Nanobody substitutions against a bacterial DUF1653 domain-containing protein

Target, a DUF1653 domain-containing protein: MKRELPKANEVWRHFKNKLYLIVSIATHSETREPYVVYKALYDDYADYIRPLDMFMSETDKVKYPQAEQHWRFEKVADAAATDPYRHTDRR

Starting nanobody binder, numbered sequentially along the chain: QLQLVESGGGLVQPGGSLRLSCEASGFIKYPLDMGWYRQAPGKQRELVAFIRVTGTANYADSVKGRFTISRDNAKNTVYLQMNSLRPEDTAIYYCATSTYYTSGRTSDMDYWGKGTPVTVSS

In silico complex, binder last:
């Protein structure tokens, strides 16, 4: 299946239902591998990196058979859905 | 814009070898995953080999053990080493890529070279 690459300032959901802000796609200076740089939108808002191939991969349904999300990370389609003021207005 | 140019095709006897090259040029924000595809007359274009930026590769079953895809990211070039060539390998060979993340299926590729013909014949 064809998927858009993550872009800066998009919000993406991990299959364990945590949300992350995409910072960039960076190139490892020695190996030339692309990595996704992303920030947790919970707890201490830590920064993480992960190889692009792994970031874009399917959820491991053998290891996590209860996971509902097909992809390890999925783009959140509507930023308003994550805004508590908009949710309470729209009931 | 992004252009792909294949080279290295030609006429070769069965059992022979050829090495194809595909050079990518134009605007490339990131190194891209790339593939080799082929189309024989009257047949659908098919995947031959696909290579990730990391060098991880996969192959059509019909070419496993005979063809090797490789890449030189510094030159934005991918290669297809074709050994033990057979008459059924006769086709126009295309390289292709996408700015989307894909599995390398023909229908997923957005940028195609013009192709380089390969003929395997006595």
């Amino acid at each position: 299946m064809k998927r858009e690459l993550p872009k800066a300032n998009e919000v993406w959901r991990h299959f364990k239902n945590k949300l992350y802000l995409i910072v960039s796609i960076a190139t490892h200076s020695e190996t030339r591998e692309p990595y996704v740089v992303y920030k947790a939108l919970y707890d201490d808002y830590a920064d993480y990196i992960r190889p692009l191939d792994m970031f874009m991969s399917e959820t491991d349904k053998v290891k996590y058979p209860q996971a509902e999300q097909h992809w390890r990370f999925e783009k959140v389609a509507d930023a308003a859905a994550t805004d508590p003021y908009r949710h309470t207005d729209r009931r | 814009q992004l252009q792909l140019v294949e080279s290295g095709g030609g006429l070769v006897q069965p059992g022979g070898s050829l090495r194809l090259s595909c050079e990518a040029s134009g605007f490339i924000k990131y190194p891209l995953d790339m593939g080799w595809y082929r189309q024989a007359p009257g047949k659908q274009r098919e995947l031959v080999a696909f290579i990730r930026v990391t060098g991880t590769a996969n192959y059509a079953d019909s070419v496993k053990g005979r063809f090797t895809i490789s890449r030189d990211n510094a030159k934005n070039t991918v290669y297809l080493q074709m050994n033990s060539l057979r008459p059924e390998d006769t086709a126009i060979y295309y390289c292709a890529t996408s700015t989307y993340y894909t599995s390398g299926r023909t229908s997923d590729m957005d940028y195609w070279g013009k192709g380089t013909p390969v003929t395997v014949s006595s």

All structures and outcomes here are computational predictions, assessed at the binding interface rather than measured.

1. Problem: Would you keep or drop the binder variant with Y to L at position 101, in CDR3? Solution: Drop it; predicted binding suffers. Y101 shares a backbone hydrogen bond with target R3, nestles against target L5, L52, D53 and M56, and hydrogen-bonds to that aspartate. The variant has no reliable placement, which suggests that leucine cannot stand in for the broad ring.

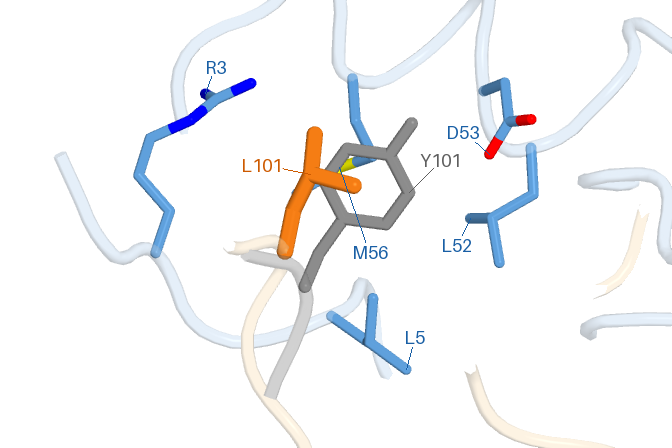
Y to L at position 101 beside target R3, L5, L52, D53 and M56, with the old side chain gray, the new one orange and target residues blue. In every panel, a dashed line is a polar contact in that particular model; the discussion ignores those that don't recur across predictions.

2. Problem: What happens to affinity when Y to R at position 101 is introduced into the binder? Solution: Predicted affinity falls. Arginine could in principle pair with target D53, but no dependable binding arrangement emerges. A flexible, charged chain probably suits the target's leucines and methionine less well than a ring does.

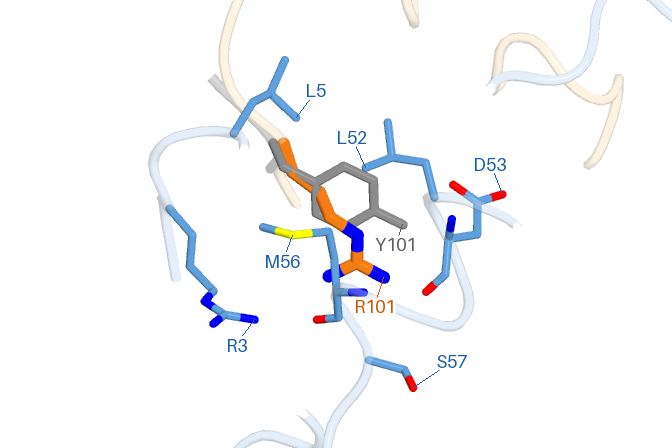
Y to R at position 101, overlaid on the earlier pose, near target R3, L5, L52, D53 and M56.

3. Problem: What does R to K at position 52, in CDR2, do to the strength of the complex? Solution: Nothing notable is predicted. Binder R52 only grazes target D53, whereas lysine forms a salt bridge with it. Binder D108 also gains contact with target K2, but binder D110 loses its salt bridge there, so the changes may cancel. R52 stays.

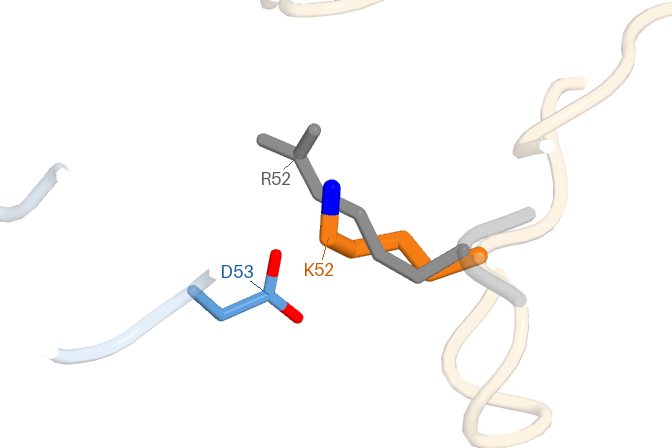
R to K at position 52 beside target D53.

4. Problem: Would D to Y at position 108, in CDR3, be a step backward for this binder? Solution: Yes, modelled binding worsens. D108 holds target K2 through a backbone hydrogen bond, and the tyrosine variant cannot be placed with confidence. A small, acidic side chain plausibly fits this positively charged end of the target better.

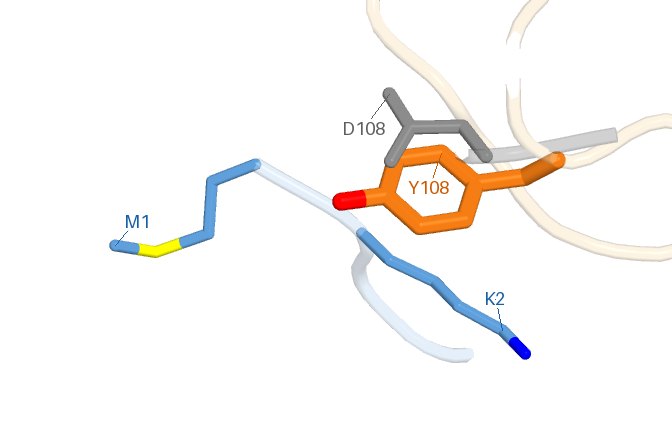
D to Y at position 108 beside target M1 and K2.

5. Problem: Will Y to K at position 101 let the binder engage the target more strongly? Solution: No, less strongly in the prediction. The lysine's contacts are uncertain. As with arginine, possible attraction to target D53 seems a poor exchange for a ring lying against target L5, L52 and M56.

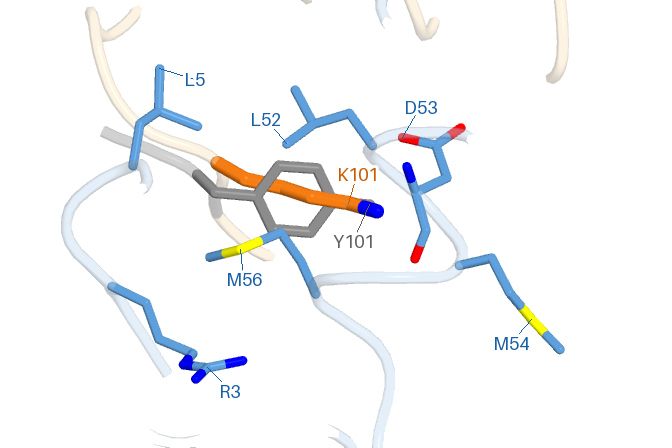
Y to K at position 101, overlaid on the earlier pose, near target R3, L5, L52, D53 and M56.

6. Problem: Would you keep or drop the variant with Y to T at position 100, in CDR3? Solution: Drop it; computed binding suffers. Binder Y100 lies along target K2, R3 and E4. Threonine may be too short to cover that stretch, although the variant yields no trustworthy structure to check.

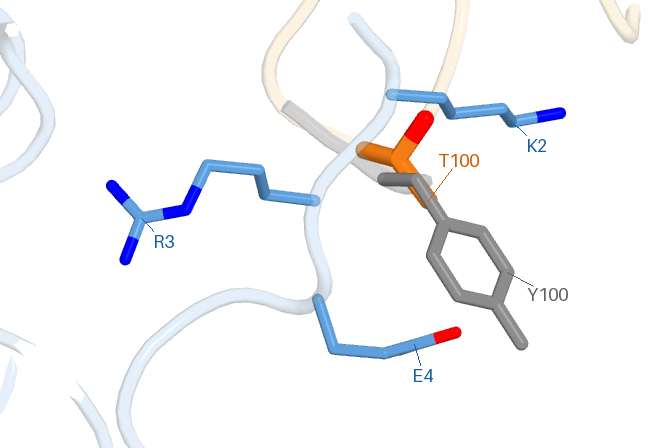
Y to T at position 100 beside target K2, R3 and E4.

7. Problem: What happens to affinity with R to A at position 105, in CDR3? Solution: Predicted affinity holds steady. Binder R105 merely brushes target M1 and K2. Alanine makes no lasting contact, while binder D108 settles against target K2. The arginine appears dispensable, but the starting design remains the current lead.

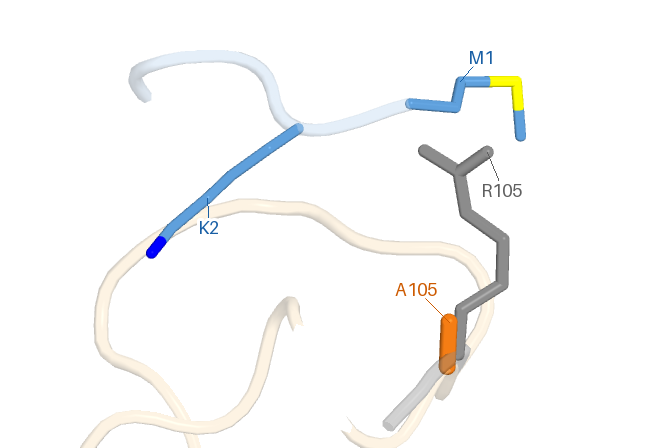
R to A at position 105 beside target M1 and K2.

8. Problem: What does V to T at position 53, in CDR2, do to the strength of the complex? Solution: It greatly strengthens the predicted complex, and this variant becomes the current lead. Threonine keeps valine's contact with target P34 and adds hydrogen bonding to target D53, partly through backbone. A similar shape bearing a hydroxyl probably suits this spot between a proline and an acid. Elsewhere, binder Y30, R52 and Y101 gain packing against target P34, D53 and R3, respectively. Y101 gives up its contact with target L5 and hydrogen bond to target D53, and binder T102 eases away from target K2.

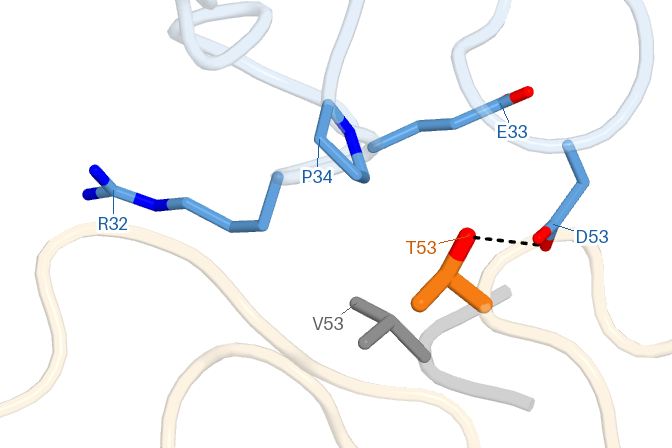
V to T at position 53 beside target R32, E33, P34 and D53.

9. Problem: Would Y to M at position 101 be a step backward for the current lead? Solution: Yes, predicted binding worsens sharply. Binder Y101 now rests against target R3, D53 and M56, retaining its backbone hydrogen bond to R3. Methionine gives no convincing placement, suggesting that hydrophobicity alone is insufficient here.

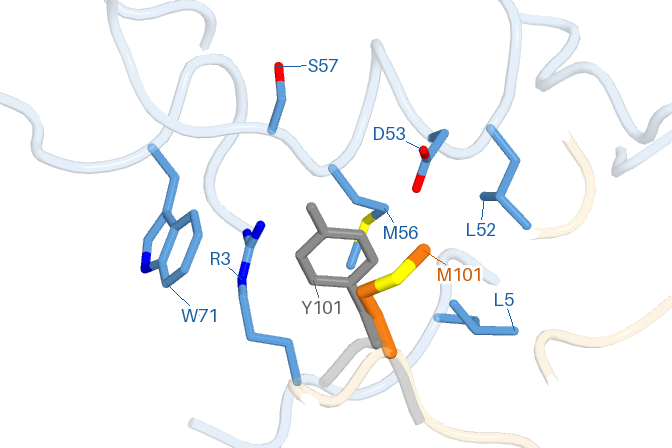
Y to M at position 101 beside target R3, L5, D53, M56 and W71.

10. Problem: With binder T53 in place, will Y to R at position 101 let the binder engage more strongly? Solution: No, it is expected to engage far less strongly. Once more, no clear binding geometry emerges. The added CDR2 hydrogen bonding apparently cannot make up for removing the ring from target R3, D53 and M56.

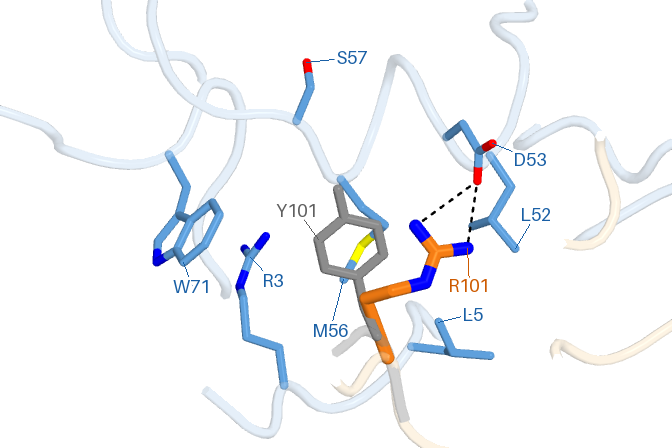
Y to R at position 101 beside target R3, L5, D53, M56 and W71.

11. Problem: Would you keep or drop the variant with T to Y at position 102, in CDR3? Solution: Drop it; predicted binding suffers badly. Binder T102 only skims target M1 and K2, and the variant's placement is unresolved, so the contacts do not explain the loss. There may be too little room for a ring.

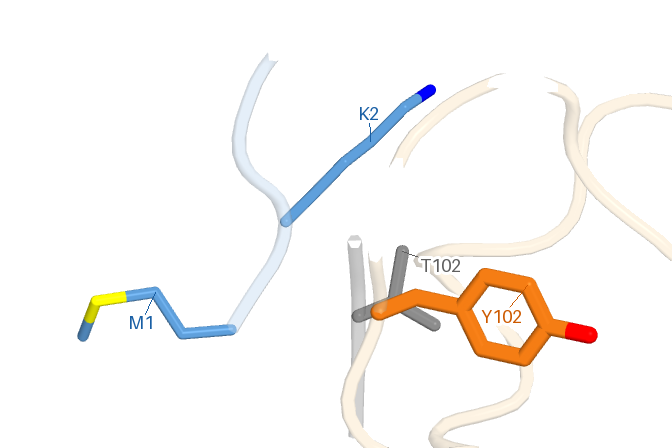
T to Y at position 102 beside target M1 and K2.

12. Problem: What happens to affinity when the binder takes Y to D at position 100? Solution: Computed affinity falls steeply. The ring spanning target K2, R3 and E4 is gone, and no reliable arrangement replaces it. Aspartate is short and may be repelled by target E4, despite the basic residues nearby.

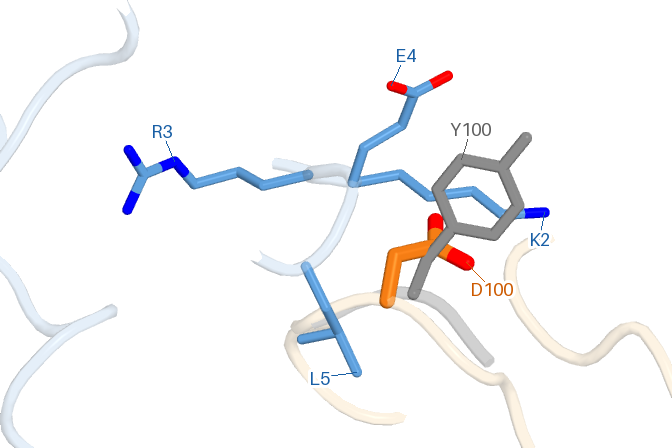
Y to D at position 100, overlaid on the earlier pose, near target K2, R3, E4 and L5.

13. Problem: What does T to P at position 99, in CDR3, do to the strength of the complex? Solution: Nothing notable in the model. Threonine and proline both make only glancing contact with target L5, and the loop seems to tolerate proline's rigidity. The current lead keeps T99.

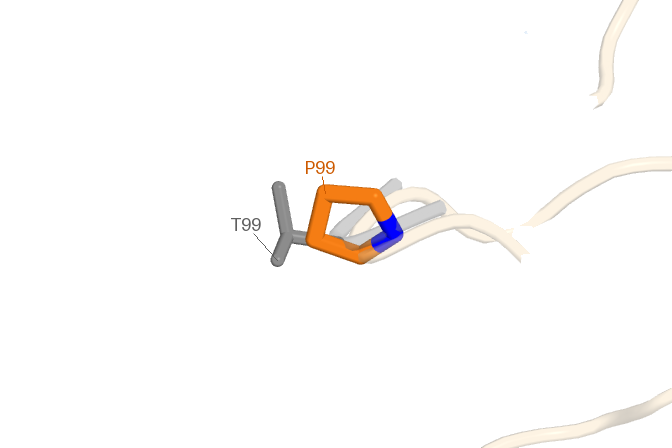
T to P at position 99, with no target residue close enough to draw.

14. Problem: Would Y to L at position 101 be a step backward now that the binder carries T53? Solution: Yes, predicted binding worsens greatly. No credible fit replaces tyrosine's contacts with target R3, D53 and M56. Leucine falls short in both backgrounds, again pointing to a need for the flat ring.

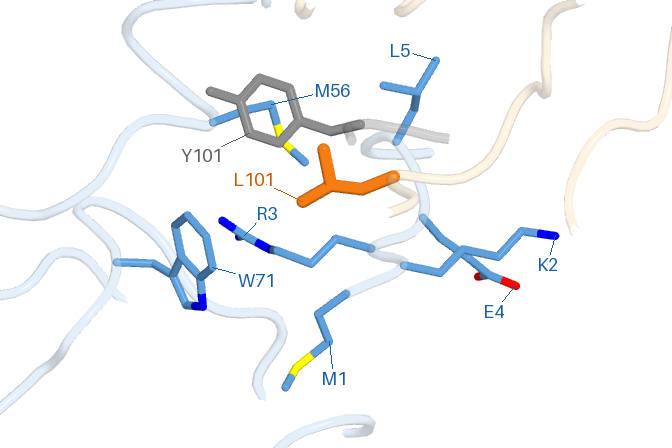
Y to L at position 101 beside target R3, L5, M56 and W71.

15. Problem: Will T to I at position 99 let the binder engage the target more strongly? Solution: No, about as strongly, by prediction. Isoleucine is more hydrophobic but, like threonine, scarcely reaches target L5. This position probably lies too far out to contribute much, and the substitution is not carried forward.

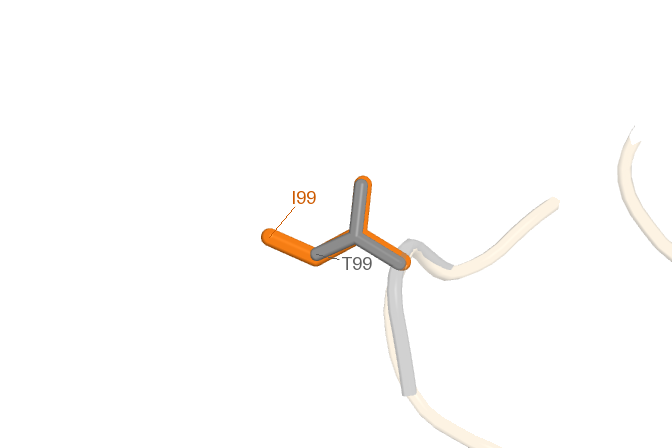
T to I at position 99, with no target residue close enough to draw.

16. Problem: Would you keep or drop the variant with T to S at position 54, in CDR2? Solution: Keep it; predicted binding improves, making this the current lead. Binder T54 leans on target E33, whereas serine sits against target D53 and hydrogen-bonds to it. Shedding the methyl group may free the hydroxyl to reach that acid. Binder D33 is also no longer close to target D53, which may ease charge repulsion, though binder Y101 loses contact with the same residue.

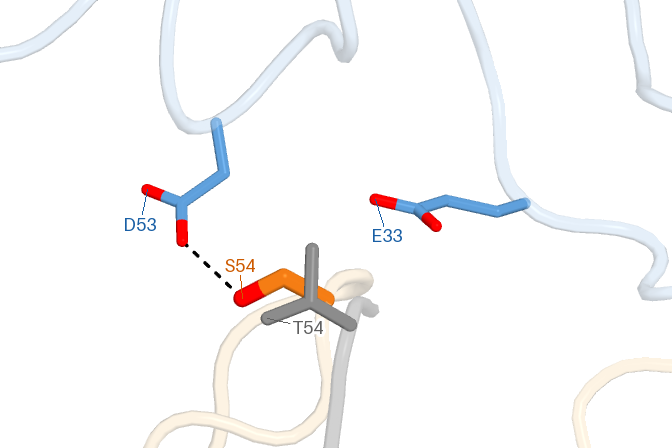
T to S at position 54 beside target E33 and D53.

17. Problem: What happens to affinity when Y to E at position 100 enters the current lead? Solution: Predicted affinity falls sharply. Tyrosine covers target K2, R3 and E4, while the glutamate variant finds no well-defined placement. Since this longer acid fares poorly too, repulsion from target E4 is a plausible cause.

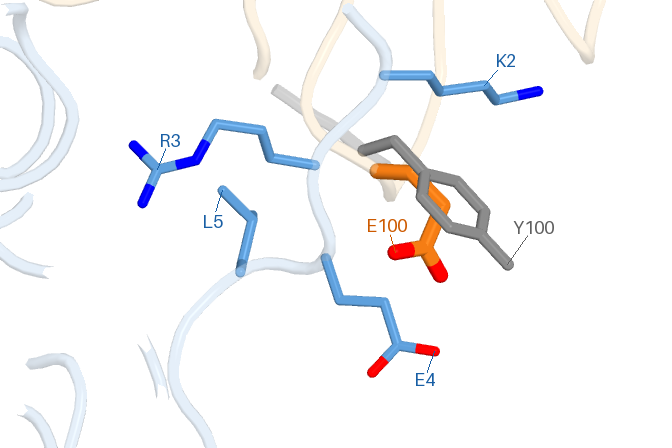
Y to E at position 100, overlaid on the earlier pose, near target K2, R3, E4 and L5.

18. Problem: What does Y to K at position 100 do to the strength of the complex? Solution: Nothing notable is predicted. Lysine keeps tyrosine's contacts with target K2 and E4, loses target R3, and forms a salt bridge with E4. Binder P31 also loses contact with target P34. The charge pair may offset these losses, and the current lead keeps Y100.

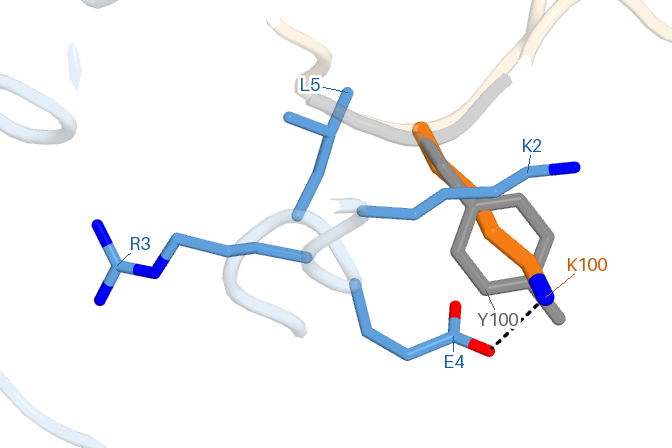
Y to K at position 100 beside target K2, R3, E4 and L5.

The best design overall carries V to T at position 53 and T to S at position 54: QLQLVESGGGLVQPGGSLRLSCEASGFIKYPLDMGWYRQAPGKQRELVAFIRTSGTANYADSVKGRFTISRDNAKNTVYLQMNSLRPEDTAIYYCATSTYYTSGRTSDMDYWGKGTPVTVSS

It is predicted to bind far better than the starting design, with moderate confidence in the modelled interface.

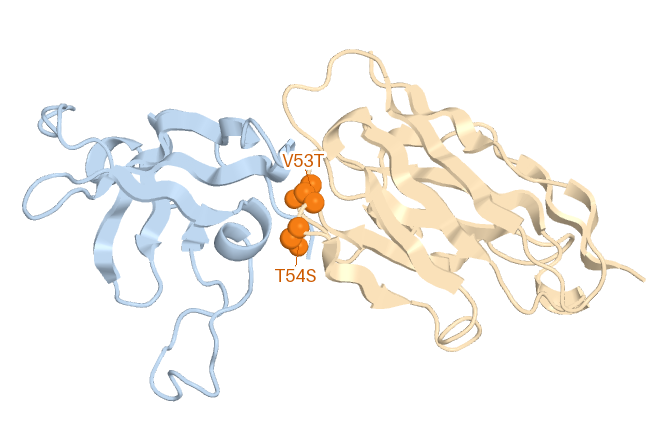
The whole final complex, with the target pale blue, the binder pale orange and the substituted side chains T53 and S54 as orange spheres.

Against this target, the predictions favor small hydroxyl-bearing side chains in CDR2. In the final model, binder T53 rests against target P34, S54 hydrogen-bonds to target D53, and binder R52 forms a salt bridge with that same acid. The hydrogen bonding first seen for T53 is not evident there, so target D53 may simply need a well-placed donor from this loop. In CDR1, binder Y30 and P31, neither varied here, add contact around target P34.

In CDR3, the predictions favor tyrosine at binder position 101, against target R3 and M56, over leucine, methionine, lysine or arginine; other aromatic residues are untested. Position 100 appears to need reach without negative charge near target E4, so tyrosine or lysine serves, while threonine, aspartate and glutamate are best avoided. The binder's acidic D108 and D110 hold target K2, and a bulky tyrosine at position 108 or 102 lowers predicted binding. Binder positions 99 and 105 tolerate the substitutions tried but gain nothing from them.